The starting design is a 91-residue minibinder that lays two helices and their adjoining loops across a mostly beta-strand surface of its target, the probable transcription termination protein NusA from the Asgard group.

Target sequence: MWIKLSASGIKLSVEQMKTMRIFEGVTKVSPLDCIIDKKLDRIIFLVKRGTVGMAIGRNGTNIKKLKSIFGKDVDIVENDEEPERLIKNALGPAKVLKVDVVDRKRKGKIAFVKVSRDERGLAIGKDGRNIERARVIAKRHFDIENVIIA

Starting binder sequence: SPAMTPGERERFLRLKEAAAVAELQYYQDRHEPDAGWSPEVLEFAADALWFDFDERRQRAQLDEVRRLERERGRPLTEEELRALFRRYMRQ

Computed backbone of the complex, before any changes:
């Protein structure tokens, strides 16, 4: 199978690199990471702090072009070295008031997110699109096992 | 006692998440919007959502649920399970 690696392991890696090259060509922003979310049929790009606006483009011109090229939804998330900030960024556009990460060592890490009652639905997103984005990023980058929006 | 099935585990986790959210919202309603929850409340909520699945703790919880189901002659409803988990969080 991994010798067919090419079909699952290496192919996936080549696919990510091709995807990131297209993103850079359109946006002029070099992404830090690319997560292909087949379940929700989208691609999630992680970009350096301060470059989200350039990546989206004026009036969303870049993101619209990317969606057309890829034939699926495209999300752009601003990276941060602090897990709390990264989770907040991954839950945009919702206004996140606080993120607290509880580290129980061998039991794992859980993030608790405080939002105003009115914004909880936006933070979760339709079909969980926003909370699932935060969960994937938090697990991938900080080994956080769950993100809970209160 | 038999081990927890994957379905039972998923059901319990979902209901524990709901209980934790309700408790955190209760404390959020009584505090300033920008204030964080106390470390004590956060530890309590994390404990309820323990995803590193200590087998002893899981077995004890499962045994208690099965005991109640035997007493009542039927499976516990989702509402009953949620109330049980919320009660644990308030102790």
């Amino acid at each position: 199978m991994w010798i067919k690696l090419s079909a699952s392991g290496i192919k996936l890696s080549v696919e990510q690199m091709k995807t990131m090259r297209i993103f850079e060509g359109v946006t002029k922003v070099s992404p830090l990471d690319c997560i292909i979310d087949k379940k929700l049929d989208r691609i999630i790009f992680l970009v350096k702090r301060g470059t989200v606006g350039m990546a989206i483009g004026r009036n969303g011109t870049n993101i619209k072009k990317l969606k057309s090229i890829f034939g699926k939804d495209v999300d752009i998330v601003e990276n941060d070295e602090e897990p709390e900030r990264l989770i907040k960024n991954a839950l945009g556009p919702a206004k996140v008031l606080k993120v607290d990460v509880v580290d129980r060592k061998r039991k794992g890490k859980i993030a608790f997110v405080k939002v105003s009652r009115d914004e909880r639905g936006l933070a979760i997103g339709k079909d969980g699109r926003n909370i699932e984005r935060a969960r994937v990023i938090a697990k991938r980058h900080f080994d956080i096992e769950n993100v809970i929006i209160a | 006692s038999p081990a927890m099935t994957p379905g039972e585990r998923e059901r319990f986790l979902r209901l524990k998440e709901a209980a934790a959210v309700a408790e955190l919202q209760y404390y959020q309603d009584r505090h300033e919007p920008d204030a964080g929850w106390s470390p004590e409340v956060l530890e309590f909520a994390a404990d309820a959502l323990w995803f590193d699945f200590d087998e002893r703790r899981q077995r004890a919880q499962l045994d208690e649920v099965r005991r109640l189901e035997r007493e009542r002659g039927r499976p516990l409803t989702e509402e009953e399970l949620r109330a049980l988990f919320r009660r644990y969080m308030r102790q």

The binder's first helix runs past target I148 and A150, the connecting loop sits beside target K114, and the second helix crosses target V102, I110 and F112. All structures here are computed, and the binding outcomes are calculated from them rather than measured.

## Position 45

Q: What does A to R at position 45, in the binder's second helix, do?

A: It is predicted to impair binding severely. The alanine rests against target F112, and with arginine the binder has no reliable placement. A long, charged side chain probably cannot fit where a methyl group meets an aromatic ring.

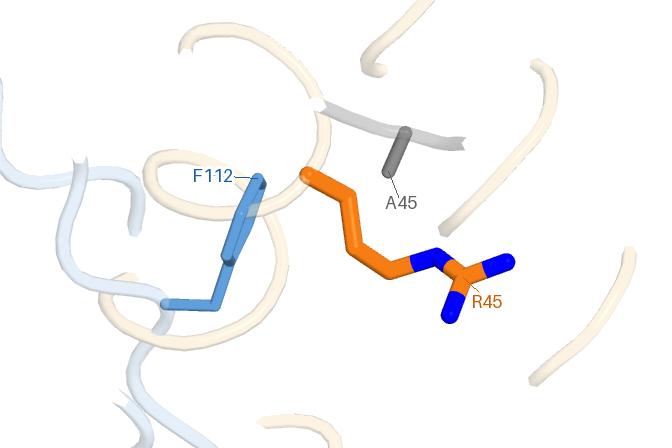
A to R at position 45 near target F112, overlaid on the earlier pose, with the old side chain gray, the new one orange and the target's residues blue. Only one of the repeated predictions is pictured each time, with dashes for its possible hydrogen bonds; the text goes by what most predictions agree on, which may be fewer bonds.

## Position 50

Q: How does W to V at position 50, further along that helix, fare?

A: This candidate is predicted to impair binding greatly. Tryptophan lies against target K107, whereas the valine version finds no convincing pose. Valine may be too short to cover the lysine, and it offers no charge in exchange.

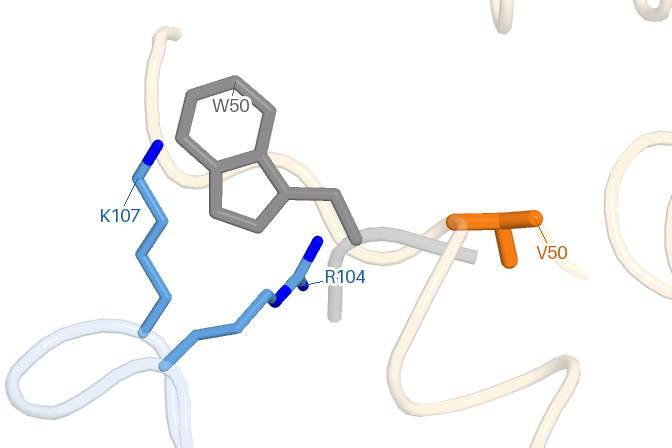
W to V at position 50, overlaid on the earlier pose beside target R104 and K107.

## Position 29

Q: What follows from D to W at position 29, in the first helix?

A: The edit is predicted to impair binding sharply. Binder D29 forms a salt bridge with target R117, which tryptophan cannot do. Lost charge, added bulk or both could explain why the binder's placement becomes uncertain.

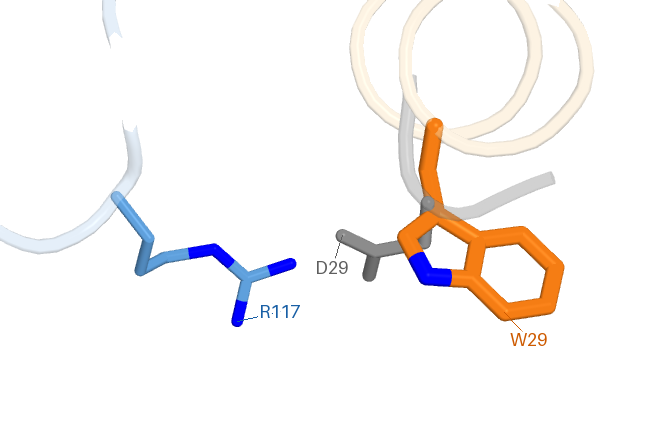
D to W at position 29, overlaid on the earlier pose beside target R117.

## Positions 49 and 51

Q: What about L to H at position 49 with F to W at position 51?

A: Together they are predicted to impair binding severely. Binder L49, in the second helix, touches target I110, F112 and I148, while F51 in the following loop meets target I110 and N146. No dependable pose emerges after the edits. Polar histidine may suit that greasy patch poorly, but the larger ring at 51 could also be responsible.

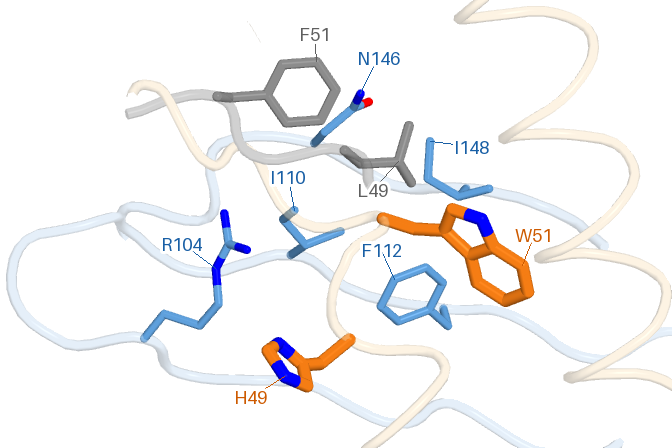
L to H at position 49 and F to W at position 51, overlaid on the earlier pose near target I110, F112, N146 and I148.

## Position 50 again

Q: How does W to D at position 50 fare?

A: It is predicted to improve binding, and this candidate becomes the running best. Aspartate still lies against target K107 and adds a salt bridge to it. Elsewhere, binder W37 gains a backbone hydrogen bond to target D100, while binder D47 loses its bridge to target R104 and binder F51 leaves target I110. Given the valine result, the benefit probably comes from complementary charge rather than smaller size.

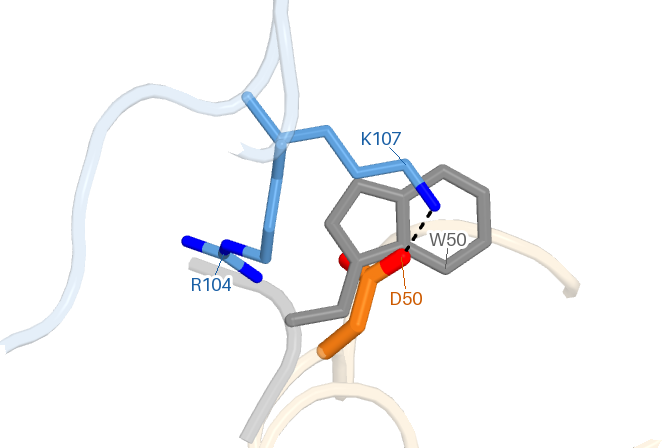
W to D at position 50, with target R104 and K107.

## Position 17

Q: What does E to V at position 17, in the first helix, do to the running best?

A: Valine is predicted to impair binding greatly. The glutamate pairs with target R135 and touches target I148, and without it the binder cannot be placed with confidence. A nonpolar side chain apparently cannot stand in for that salt bridge.

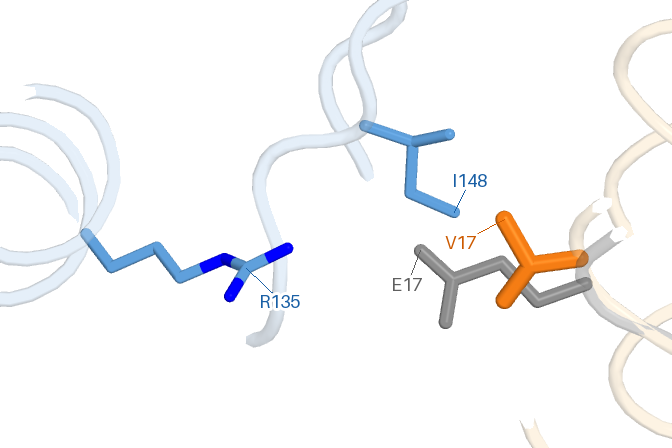
E to V at position 17, with target R135 and I148.

## Positions 32 and 36

Q: What happens with E to G at position 32 and G to P at position 36, both in the connecting loop?

A: The pair is predicted to improve binding, and both edits carry forward. Position 32 gives up its backbone hydrogen bond to target K114, and position 36 goes from grazing target K98 and D100 to grazing K114. Target R104 gains a backbone hydrogen bond from binder A46 and a salt bridge from D47, though binder Q28 and W37 lose hydrogen bonds. Flexible glycine and rigid proline may reshape the loop favorably, but neither can be credited alone.

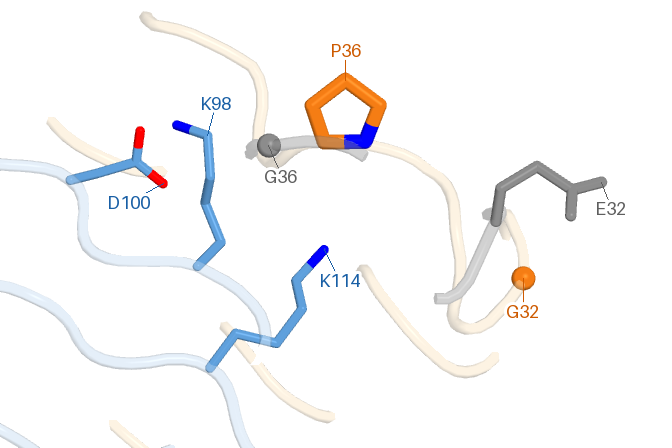
E to G at position 32 and G to P at position 36, with target K98, D100 and K114.

## Position 35

Q: And A to Q at position 35, in the same loop?

A: This edit is predicted to impair binding and is not kept. The backbone hydrogen bond to target K114 survives, and binder P33 gains one to the same lysine, so the contacts do not explain the decline.

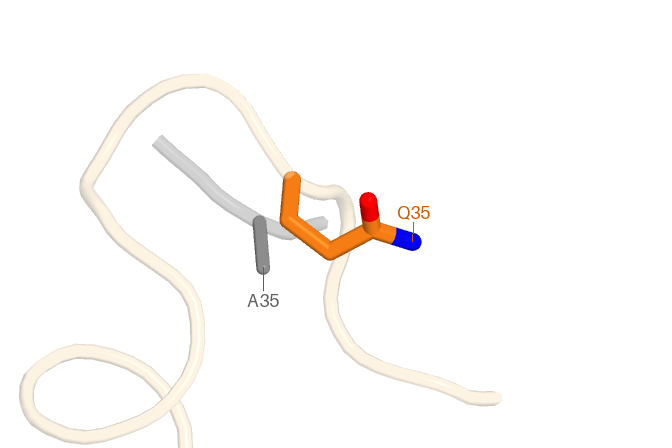
A to Q at position 35, with no target residue near enough to be drawn.

## Positions 36 and 49

Q: What comes of P to R at position 36 with L to W at position 49?

A: The combination is predicted to impair binding severely. The arginine presses against target K98, bringing positive charges together. Tryptophan keeps target I110 and I148 but trades F112 for N146. Repulsion in the loop and crowding at the helix are both plausible, and this candidate cannot separate them.

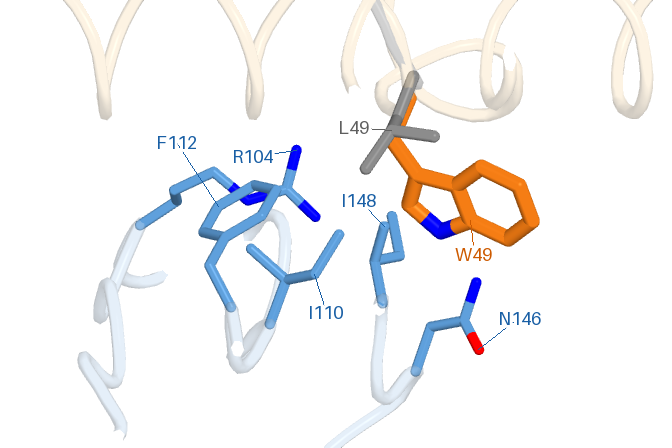
L to W at position 49, with target I110, F112, N146 and I148.

## Positions 14 and 50

Q: How do R to M at position 14 and D to A at position 50 fare?

A: They are predicted to impair binding. Position 14, in the first helix, has no stable target contact before or after. In the running best, binder D50 now bridges to target R104, which alanine only brushes. Losing that charge pair is the likelier cause, although the edits are not tested apart.

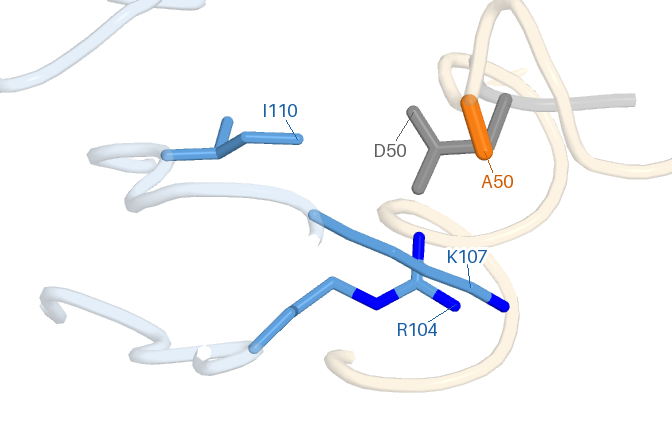
D to A at position 50, with target R104, K107 and I110.

## Positions 48 and 49

Q: What about A to I at position 48 with L to V at position 49?

A: These second-helix edits are predicted to improve binding, and both join the running best. Neither residue at 48 steadily touches the target. Valine at 49 holds target I110 and I148 while releasing F112.

Hydrogen bonds appear from binder E17 to target N146 and, through backbone, from binder P33 and D50 to target K114 and K107 respectively. Some packing by binder E17, Q25 and L42 is lost. The helices may settle a little differently, an effect that could come from either edit.

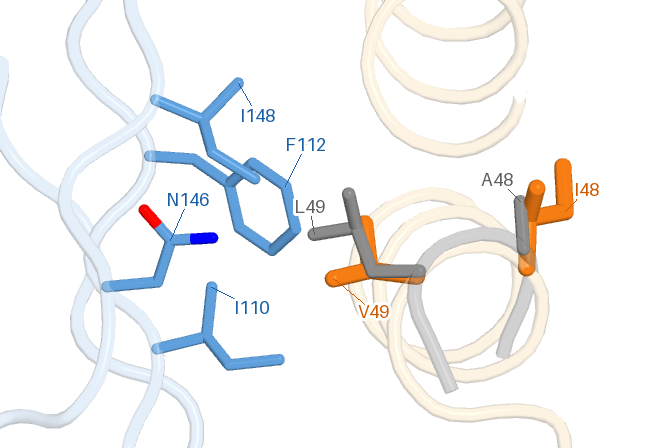
A to I at position 48 and L to V at position 49, with target I110, F112, N146 and I148.

## Positions 21 and 42

Q: What follows from V to A at position 21 and L to A at position 42, one in each helix?

A: This candidate is predicted to impair binding greatly. Binder V21 sits against target A150, whereas alanine merely skims that area. Position 42 keeps target F112 but loses D100. The binder shifts, dropping the salt bridge from its D29 to target R117 and bringing its E10 near the like-charged target D127. The larger nonpolar side chains probably help hold the helices in register.

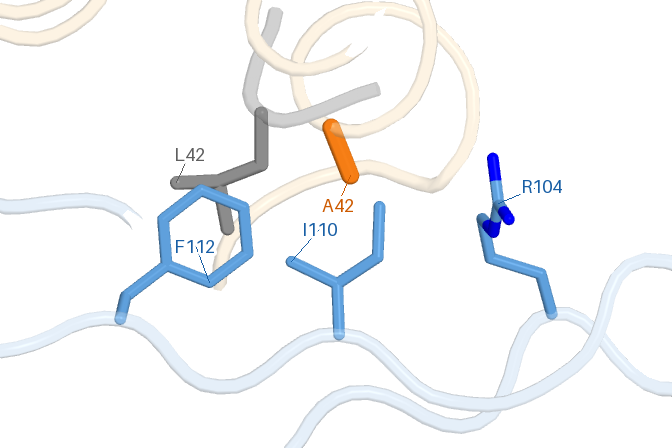
L to A at position 42, with the old binder overlaid on the new pose near target R104, I110 and F112.

## Positions 47 and 50

Q: What does D to E at both positions 47 and 50 do?

A: Predicted binding is essentially unchanged, so the running best stays. Binder position 47 loses its salt bridge to target R104. Glutamate at 50 still bridges to R104, but touches target K107 without the former salt bridge or backbone hydrogen bond. New packing by binder E17, L42 and A46 may offset those losses.

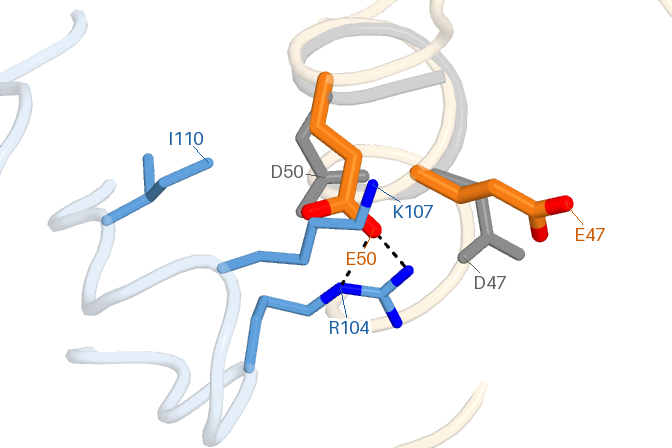
D to E at positions 47 and 50, with target R104, K107 and I110.

## Positions 17 and 52

Q: How do E to Q at position 17 and D to Q at position 52 fare?

A: The two are predicted to impair binding sharply. At 17, the salt bridge to target R135 becomes a hydrogen bond, and the bond to target N146 disappears. Loop position 52 loses a faint contact with target K107, and binder D50 loses its backbone bond to that lysine. Alongside the earlier valine result, this suggests that charge matters at 17, though the edit at 52 may contribute.

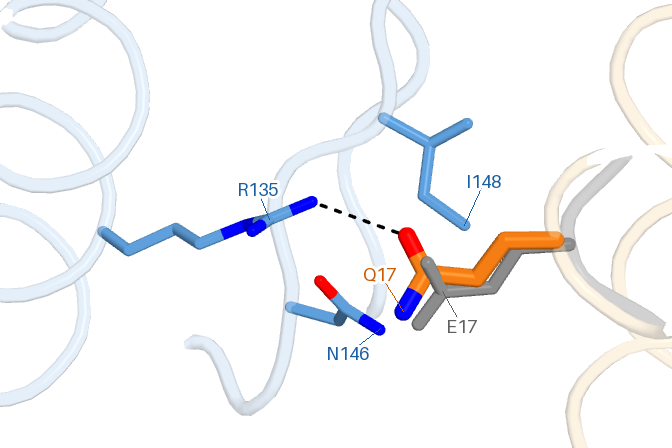
E to Q at position 17, with target R135, N146 and I148.

## Positions 33 and 49

Q: What happens with P to Y at position 33 and V to F at position 49?

A: Binding is predicted to stay about level, and neither edit is kept. In the loop, tyrosine retains the backbone bond to target K114, leans on K114 and R117, and hydrogen-bonds to the backbone of target V115. Phenylalanine touches target I110 and I148, as valine does. However, binder D29 loses its bridge to target R117 and binder D50 its backbone bond to target K107, so gains and losses may cancel.

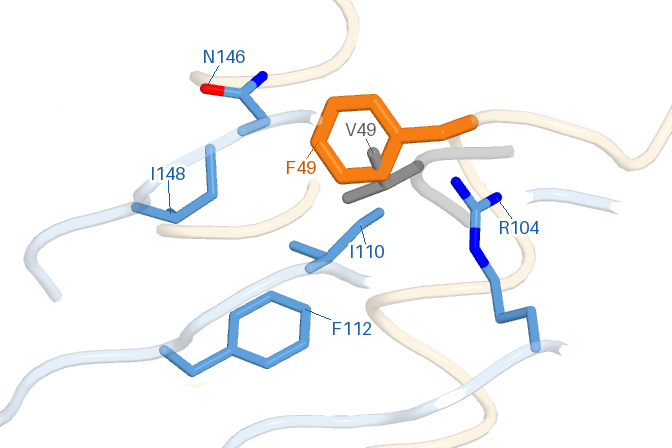
V to F at position 49, with target I110, F112, N146 and I148.

## The overall best

The best design comes from the candidate that edits positions 48 and 49. It carries E to G at position 32, G to P at position 36, A to I at position 48, L to V at position 49 and W to D at position 50. Together these are predicted to improve binding greatly over the start, and the modelled interface is a confident one.

Final binder sequence: SPAMTPGERERFLRLKEAAAVAELQYYQDRHGPDAPWSPEVLEFAADIVDFDFDERRQRAQLDEVRRLERERGRPLTEEELRALFRRYMRQ

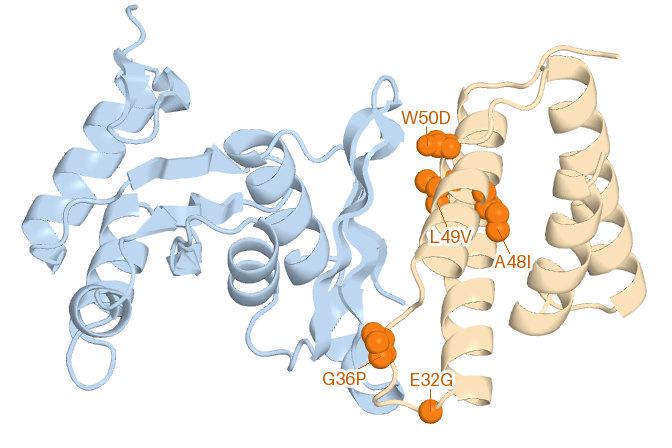
The whole final complex, with the target pale blue, the binder pale orange and side chains that differ from the start as orange spheres.

## What this target wants

The predictions favor a nonpolar center bordered by acids. Binder V21, L24, W37, L42, A45, A46 and V49 cover the patch formed by target I110, F112, I148 and A150. Position 45 appears to need a small side chain, while 21 and 42, taken together, need more bulk than alanine. Position 49 accepts leucine, valine or phenylalanine in the combinations tried.

Around that center, the predictions favor binder E17 facing target R135, binder D29 facing target R117, and an acid at binder position 50 facing target R104 and K107. The connecting loop holds target K114 through backbone hydrogen bonds and does better with G32 and P36 as a pair.

The edits to avoid are those that remove these acids, put arginine at 45 or glutamine at 35, or trim 21 and 42 together. Histidine or tryptophan at 49 and a positive charge beside target K98 also look unfavorable, though each is seen only alongside another edit.